A tyrosine in a proline-studded loop marked this site on an archaeal tail terminator, flanked by a helix near the start of the chain and the charged side chains of a strand. The binder was a helical miniprotein of 90 residues. All structures here were computed, and every verdict on binding came from a prediction about the interface, never from measurement.

Target: MEKEPIIIVQELLRSNLYDYNTSRTSSWIYPDFPKVNLGNESYPRVSVTDYDEPAKKMSVGTSNEMQSVNIDINVWIKSGLIYERDDEQFEGAKLRDAIAREIVDVLRTMQDVMAVSGLHNYERIGMKSINSEVPEGILRKQITVRFQRPVIRA

Starting binder: GVTVQDVWEVLDKIAEAVNKGDKKKAQKFLKELQPLLDKYFDQYGGENASPEGREKFNKQLSQILKQAFKTGNVDKFYDSFWELLTSMLQ

Predicted complex (target, then binder):
Amino acid sequence: MEKEPIIIVQELLRSNLYDYNTSRTSSWIYPDFPKVNLGNESYPRVSVTDYDEPAKKMSVGTSNEMQSVNIDINVWIKSGLIYERDDEQFEGAKLRDAIAREIVDVLRTMQDVMAVSGLHNYERIGMKSINSEVPEGILRKQITVRFQRPVIRA
Amino acid sequence: GVTVQDVWEVLDKIAEAVNKGDKKKAQKFLKELQPLLDKYFDQYGGENASPEGREKFNKQLSQILKQAFKTGNVDKFYDSFWELLTSMLQ
Repeated sequence: MEKEPIIIVQELLRSNLYDYNTSRTSSWIYPDFPKVNLGNESYPRVSVTDYDEPAKKMSVGTSNEMQSVNIDINVWIKSGLIYERDDEQFEGAKLRDAIAREIVDVLRTMQDVMAVSGLHNYERIGMKSINSEVPEGILRKQITVRFQRPVIRA
Repeated sequence: GVTVQDVWEVLDKIAEAVNKGDKKKAQKFLKELQPLLDKYFDQYGGENASPEGREKFNKQLSQILKQAFKTGNVDKFYDSFWELLTSMLQ
């Protein structure tokens, strides 16, 4: 049975990524950023999405036996909210960058686990801060990763 | 095919209805969600996505939606939905 790549990545992150908001009881990692009004207690957030449209965005240049799968992981931070970890304060860009680094570390160290689920040859292909088209007071950093996945021939 | 992102787009509309206390809109979007979920489970569902399993899922989804209106807790609604959805993939 084959899971969607973004489900595999989300489950991995949910199991392994430290949540700086120690007061919340719900998860913070979802397939999209909710469009509803979010209170302060809903931040920080992580979204895991396909690069564009999954079926149409999968590479046509891969071999008949493997396809490229591209996934965007976004960190969403509300400016001004302060979190503590091990007597150190995290806010704003510092928090955003710490979470982004930790995501990369989880994916790198857990490559073999993802390979068991069919996501092979992990590669981080991009990381950038996005300042346009985000709500006021929100900081965003996008990590783009790539895997190779076996193609099921008809 | 239907992706979990397609499912989440409708789920966001339900969550917005919860925030507004609009039970009629939530039920409307729940009905719109049903055919997406059926297609999604046809593509990705595991052993638990049998006809009986899908009926149990729909009952549980109604229960978490009712709880979401009672508490106003949208984050808990998303989290509970994630647990229900991923259980159907097993």

The binder's first helix lay along the target's Glu4, Ile6 and Tyr30–Val36 loop, and its second helix met Glu4. Its fourth helix reached that same loop and the target's Arg14 and Arg45. Each round edited the best design so far, called the reference.

Round 1 tried D75Y, which seemed to hurt predicted binding. On the fourth helix, Asp75 had formed a salt bridge with the target's Arg45 and a hydrogen bond to Ser42. Tyrosine rested against Leu38, Glu41 and Ser42 but kept neither bond, and the binder's Asp79 lost its bridge to Arg14. Added bulk apparently could not replace charge pairing.

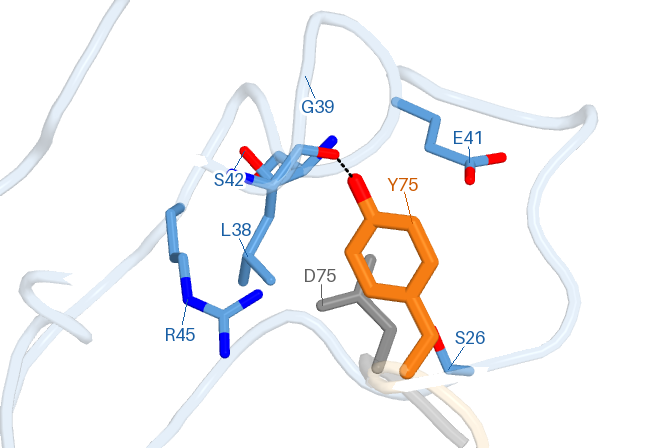
D75Y near the target's Leu38, Ser42 and Arg45, with the old side chain gray, the new one orange and target residues blue. Dashes in these pictures mark polar contacts in a single prediction; some don't hold up in repeat predictions, and the text doesn't count them.

Round 2 examined Q5E, D12E and Y78W, which greatly diminished predicted binding. The binder shifted: position 5 left the target's Ile6, Thr49 and Asp50 for Phe33, Trp78 left Tyr30 and Pro34, and Glu12 only grazed Val36. The binder's Val4 also came away from Glu4. No edit could be blamed alone.

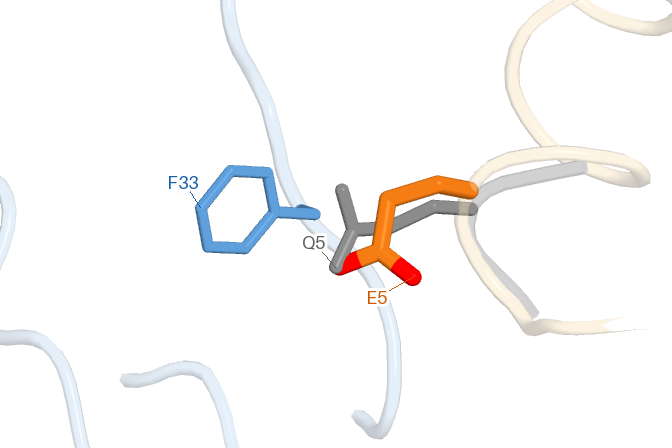
Q5E beside the target's Phe33, with the old binder laid onto the new pose.

Swapping in V74A in round 3 left a weaker predicted binder. Neither residue at this fourth-helix position touched the target steadily, so the contacts did not explain the loss.

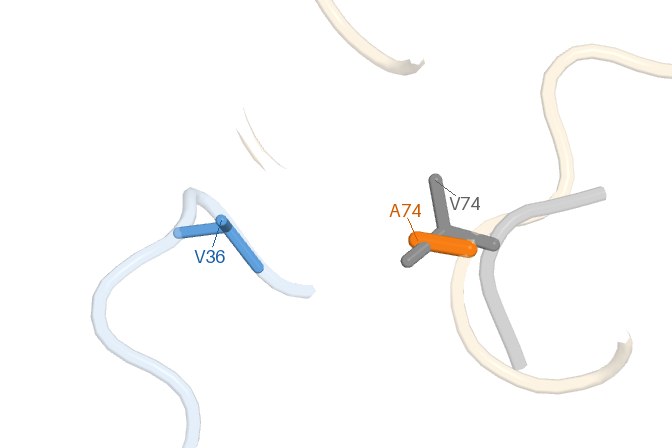
V74A near the target's Val36.

In round 4, the binder bearing V4T, Q5I and E16Y, all on the first helix, performed like the reference in prediction and was not kept. Thr4 retained the backbone hydrogen bond to the target's Glu4 and added another, but lost Ile7. Ile5 gave up the bond to Asp50's backbone and reached Pro31, while Tyr16 met Val36 as glutamate had. Gains and losses may have cancelled.

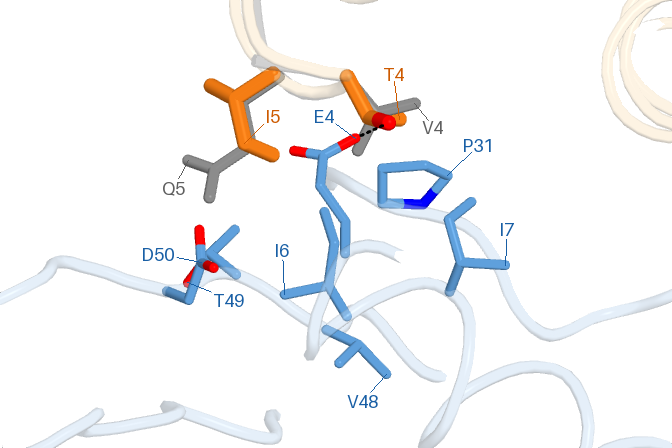
V4T and Q5I among the target's Glu4, Ile6, Pro31 and Thr49.

With G45K, D75L and D79Y in round 5, expected affinity sank far below the reference. The complex had no reliable placement. Loop residue Gly45 had only brushed the target's Met1, whereas the aspartates had paired with Arg45 and Arg14, making their lost charges the likelier cause.

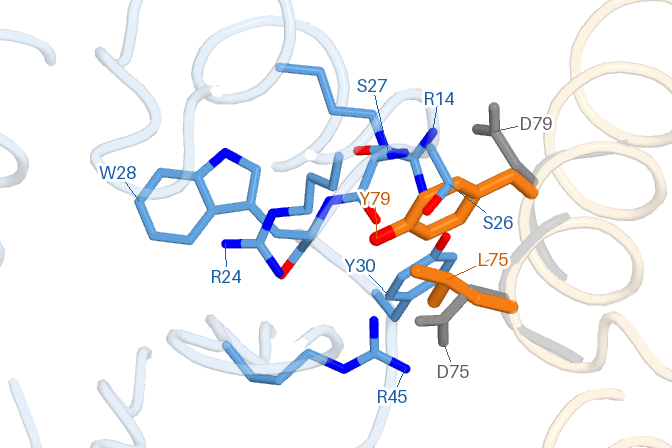
D75L and D79Y near the target's Arg14 and Arg45, laid onto the earlier pose.

With Q5M in round 6, the binder was predicted to grip the target better, and it became the reference. Glutamine had touched the target's Ile6 and Thr49 and hydrogen-bonded to Asp50's backbone. Methionine gave up that bond and nestled against the same residues. A flexible nonpolar chain probably suited this patch, though branched isoleucine had brought no net gain alongside other edits.

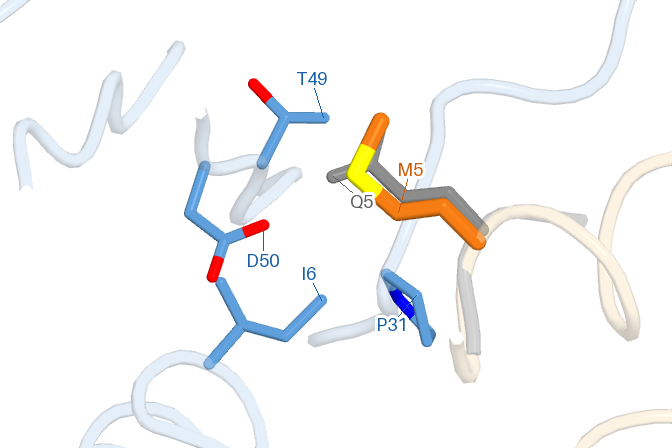
Q5M beside the target's Ile6, Pro31, Thr49 and Asp50.

Round 7 added A15Y, D79Y and W82D to the new reference, and these seemed to hurt predicted binding badly. No credible pose emerged. Ala15 had been marginal, but Asp79 had paired with the target's Arg14, and Trp82 had covered Ile7, Gln10 and Arg14. A small, charged aspartate could hardly replace that broad ring, although the edits were not separated.

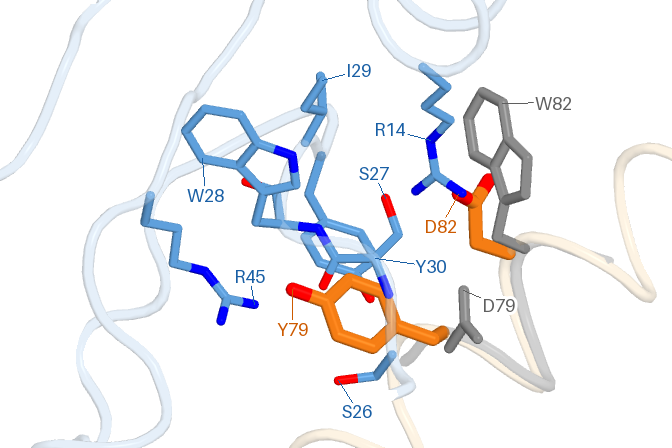
W82D and D79Y near the target's Arg14 and Tyr30, laid onto the earlier pose.

Round 8 examined V4G, N19Q and G46S, and computed binding was sharply diminished. The binder's position became uncertain. Asn19 and Gly46 had scarcely reached the target, while Val4 had sat among its Glu4, Ile6, Ile7 and Pro31. Glycine was the main suspect, since it removed that side chain and tends to loosen helices.

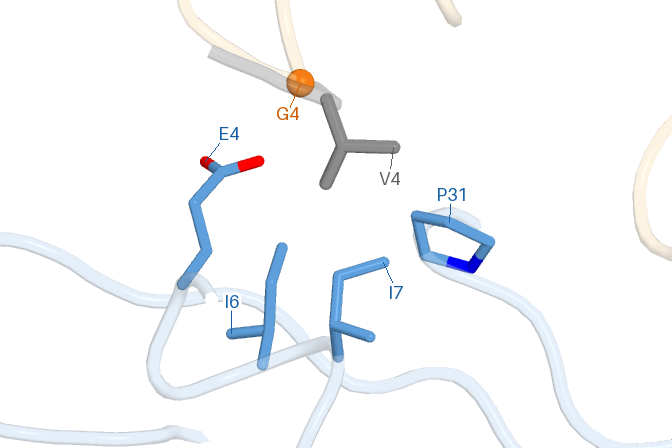
V4G near the target's Glu4, Ile6, Ile7 and Pro31, laid onto the earlier pose.

Swapping in Y40F in round 9 gave a weaker predicted binder. On the second helix, phenylalanine still leaned on the target's Glu4 but lacked the hydroxyl that had hydrogen-bonded to it. That bond probably mattered, although the binder's Trp8 also lost contact with Tyr30.

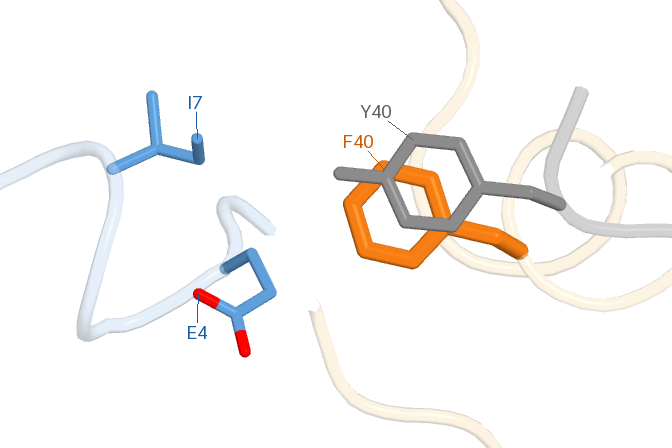
Y40F beside the target's Glu4 and Ile7.

In round 10, the binder bearing D79L underperformed the reference in prediction. Leucine stayed against the target's Ser26, and its backbone hydrogen-bonded to Tyr30, but the salt bridge to Arg14 was gone. Made alone, this edit suggested that the negative charge was useful.

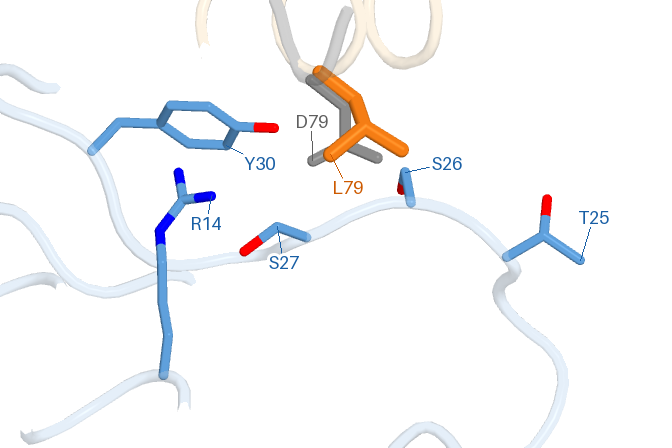
D79L among the target's Arg14, Ser26 and Tyr30.

In round 11, the W8R variant's expected affinity fell far below the reference. Tryptophan on the first helix had lain against the target's Tyr30 and Pro31. Arginine instead met Phe33 and formed a salt bridge with Asp32, while the binder shifted and its Val4 and Met5 lost contacts. The ring had apparently seated the helix in a way the new charge pair could not.

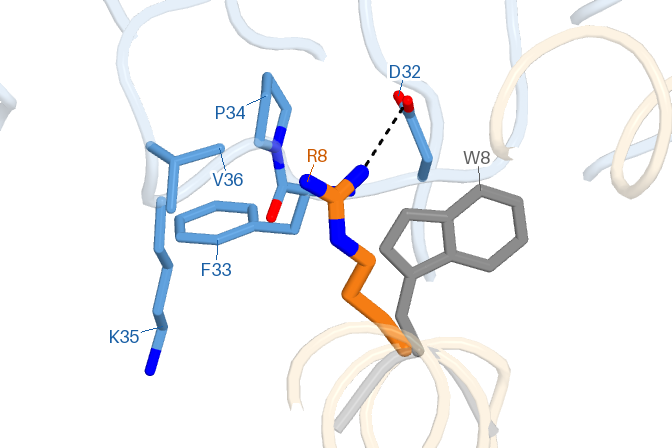
W8R near the target's Asp32 and Phe33, with the old binder laid onto the new pose.

With T3V, Y78M and D79S in round 12, the binder was predicted to grip far worse. It found no dependable pose. Thr3 had been peripheral, but Tyr78 had rested on the target's Tyr30 and Pro34, and Asp79 had paired with Arg14. Losing the ring, the charge or both could have been responsible.

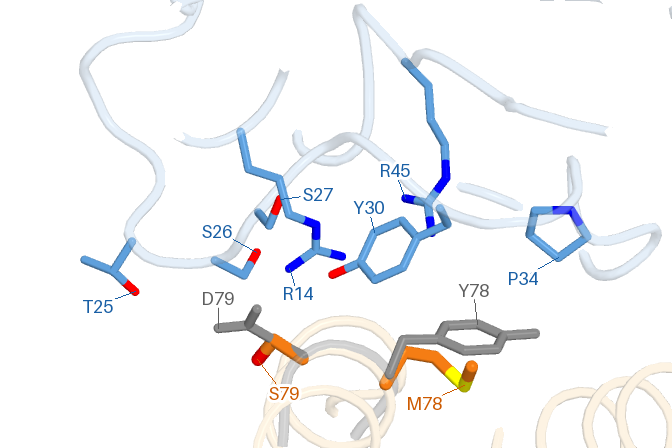
D79S and Y78M near the target's Arg14, Tyr30 and Pro34, laid onto the earlier pose.

Round 13 combined D12E, N19Q and V74L, which seemed to help predicted binding, and all were carried forward. Asp12 had sat near the like charge of the target's Asp32; the longer glutamate escaped that pairing and hydrogen-bonded to Lys35's backbone. Gln19 bonded to Asn37's backbone, and both it and Leu74 settled against Val36. Extra reach toward this loop plausibly helped, but credit could not be divided. D12E and N19Q had each appeared earlier in a losing combination.

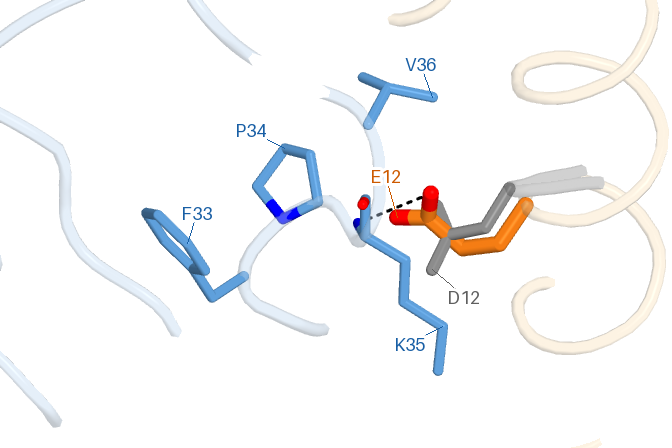
D12E beside the target's Pro34, Lys35 and Val36.

Round 14 examined Q43E, which left predicted binding essentially unaffected and was not adopted. Both side chains at this second-helix position merely skimmed the target's Met1, so the added charge had little to act on.

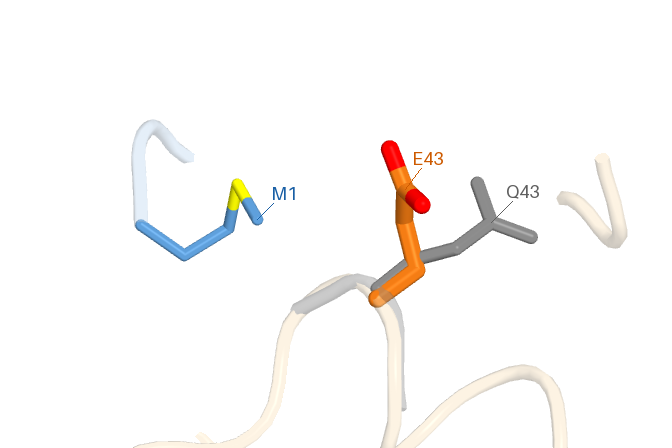
Q43E near the target's Met1.

Swapping in W8V, K76L and W82D in round 15 left a much weaker predicted binder, with no trustworthy pose. Lys76 had made no steady contact. The tryptophans, however, had spanned the target's Tyr30, Pro31, Ile7, Gln10 and Arg14 between them, and the smaller replacements probably left too much of that surface uncovered.

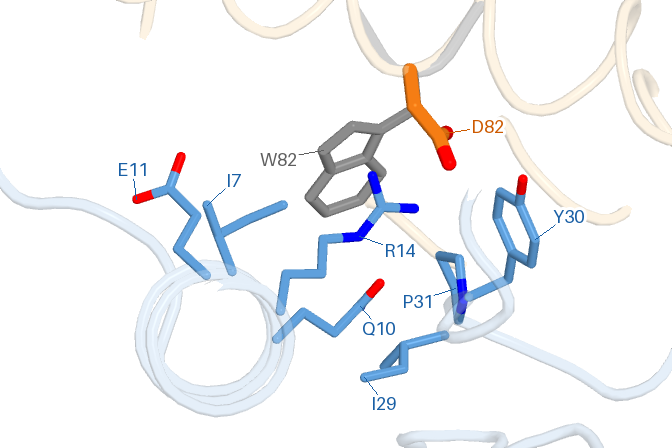
W82D near the target's Ile7, Gln10, Arg14 and Pro31, laid onto the earlier pose.

In round 16, the binder bearing A15Q, Q43R and E83D heavily underperformed the reference in prediction and could not be placed with confidence. The original residues had only grazed the target's Val36, Met1 and Arg14, respectively, so the contacts left this collapse unexplained.

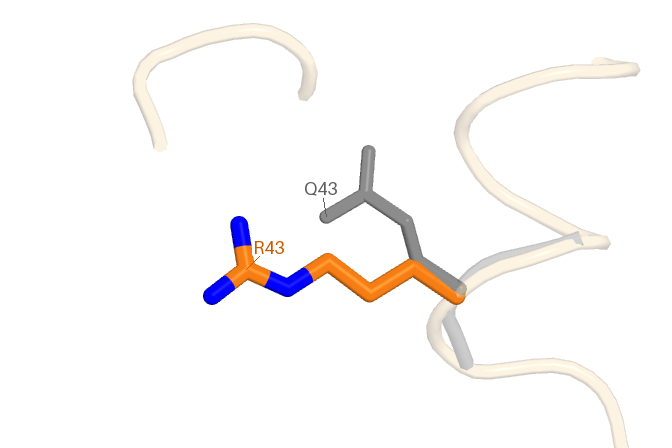
Q43R laid onto the earlier pose, with no target residue close enough to draw.

In round 17, the Q19W variant's expected affinity stayed about level with the reference, which was retained. Tryptophan kept contact with the target's Val36 but lost the bond to Asn37's backbone. That bond appeared dispensable, or was offset by new contacts such as the binder's Leu74 meeting Leu38.

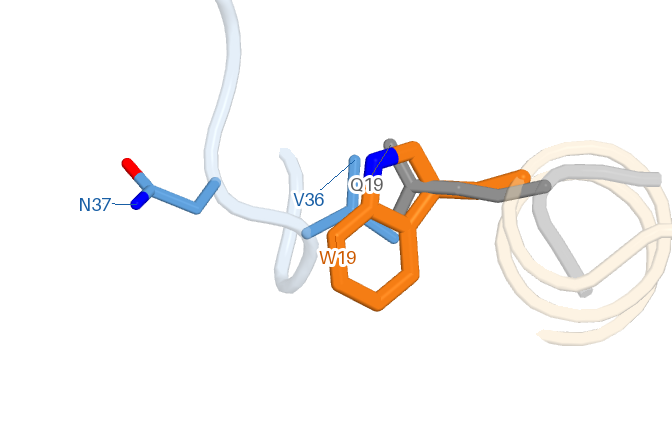
Q19W beside the target's Val36 and Asn37.

The best design overall came from round 13 and carried Q5M, D12E, N19Q and V74L. It was predicted to bind better than the start, with a confidently modelled interface.

Final binder: GVTVMDVWEVLEKIAEAVQKGDKKKAQKFLKELQPLLDKYFDQYGGENASPEGREKFNKQLSQILKQAFKTGNLDKFYDSFWELLTSMLQ

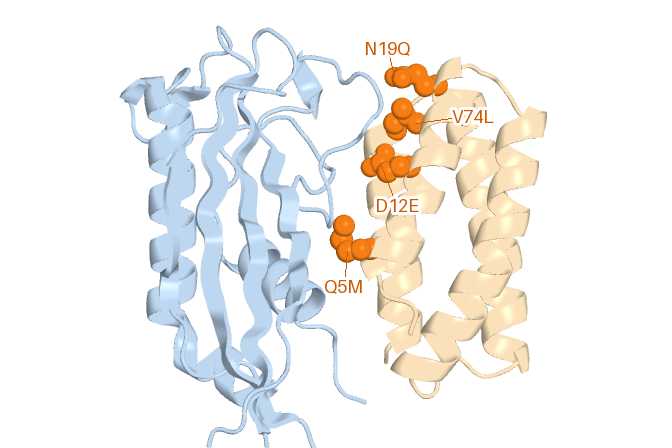
The final complex, with the target pale blue, the binder pale orange and side chains that differ from the start as orange spheres.

The predictions favored a binder with tryptophan at position 8 against the target's Tyr30 and Pro31, flexible methionine at 5 beside Ile6 and Thr49, and a tyrosine hydroxyl at 40 for Glu4. They also favored aspartates at 75 and 79, facing the target's Arg45 and Arg14. Support for the binder's Val4, Tyr78 and Trp82 came only from combined edits, as did support for Glu12, Gln19 and Leu74 along the target's Pro34–Asn37 stretch. Positions 19 and 43 tolerated tryptophan and glutamate, respectively. The changes to avoid, on these predictions, were replacing the central aromatic residues, trading the arginine-facing acids for uncharged side chains, and shrinking position 4 to glycine or 74 to alanine.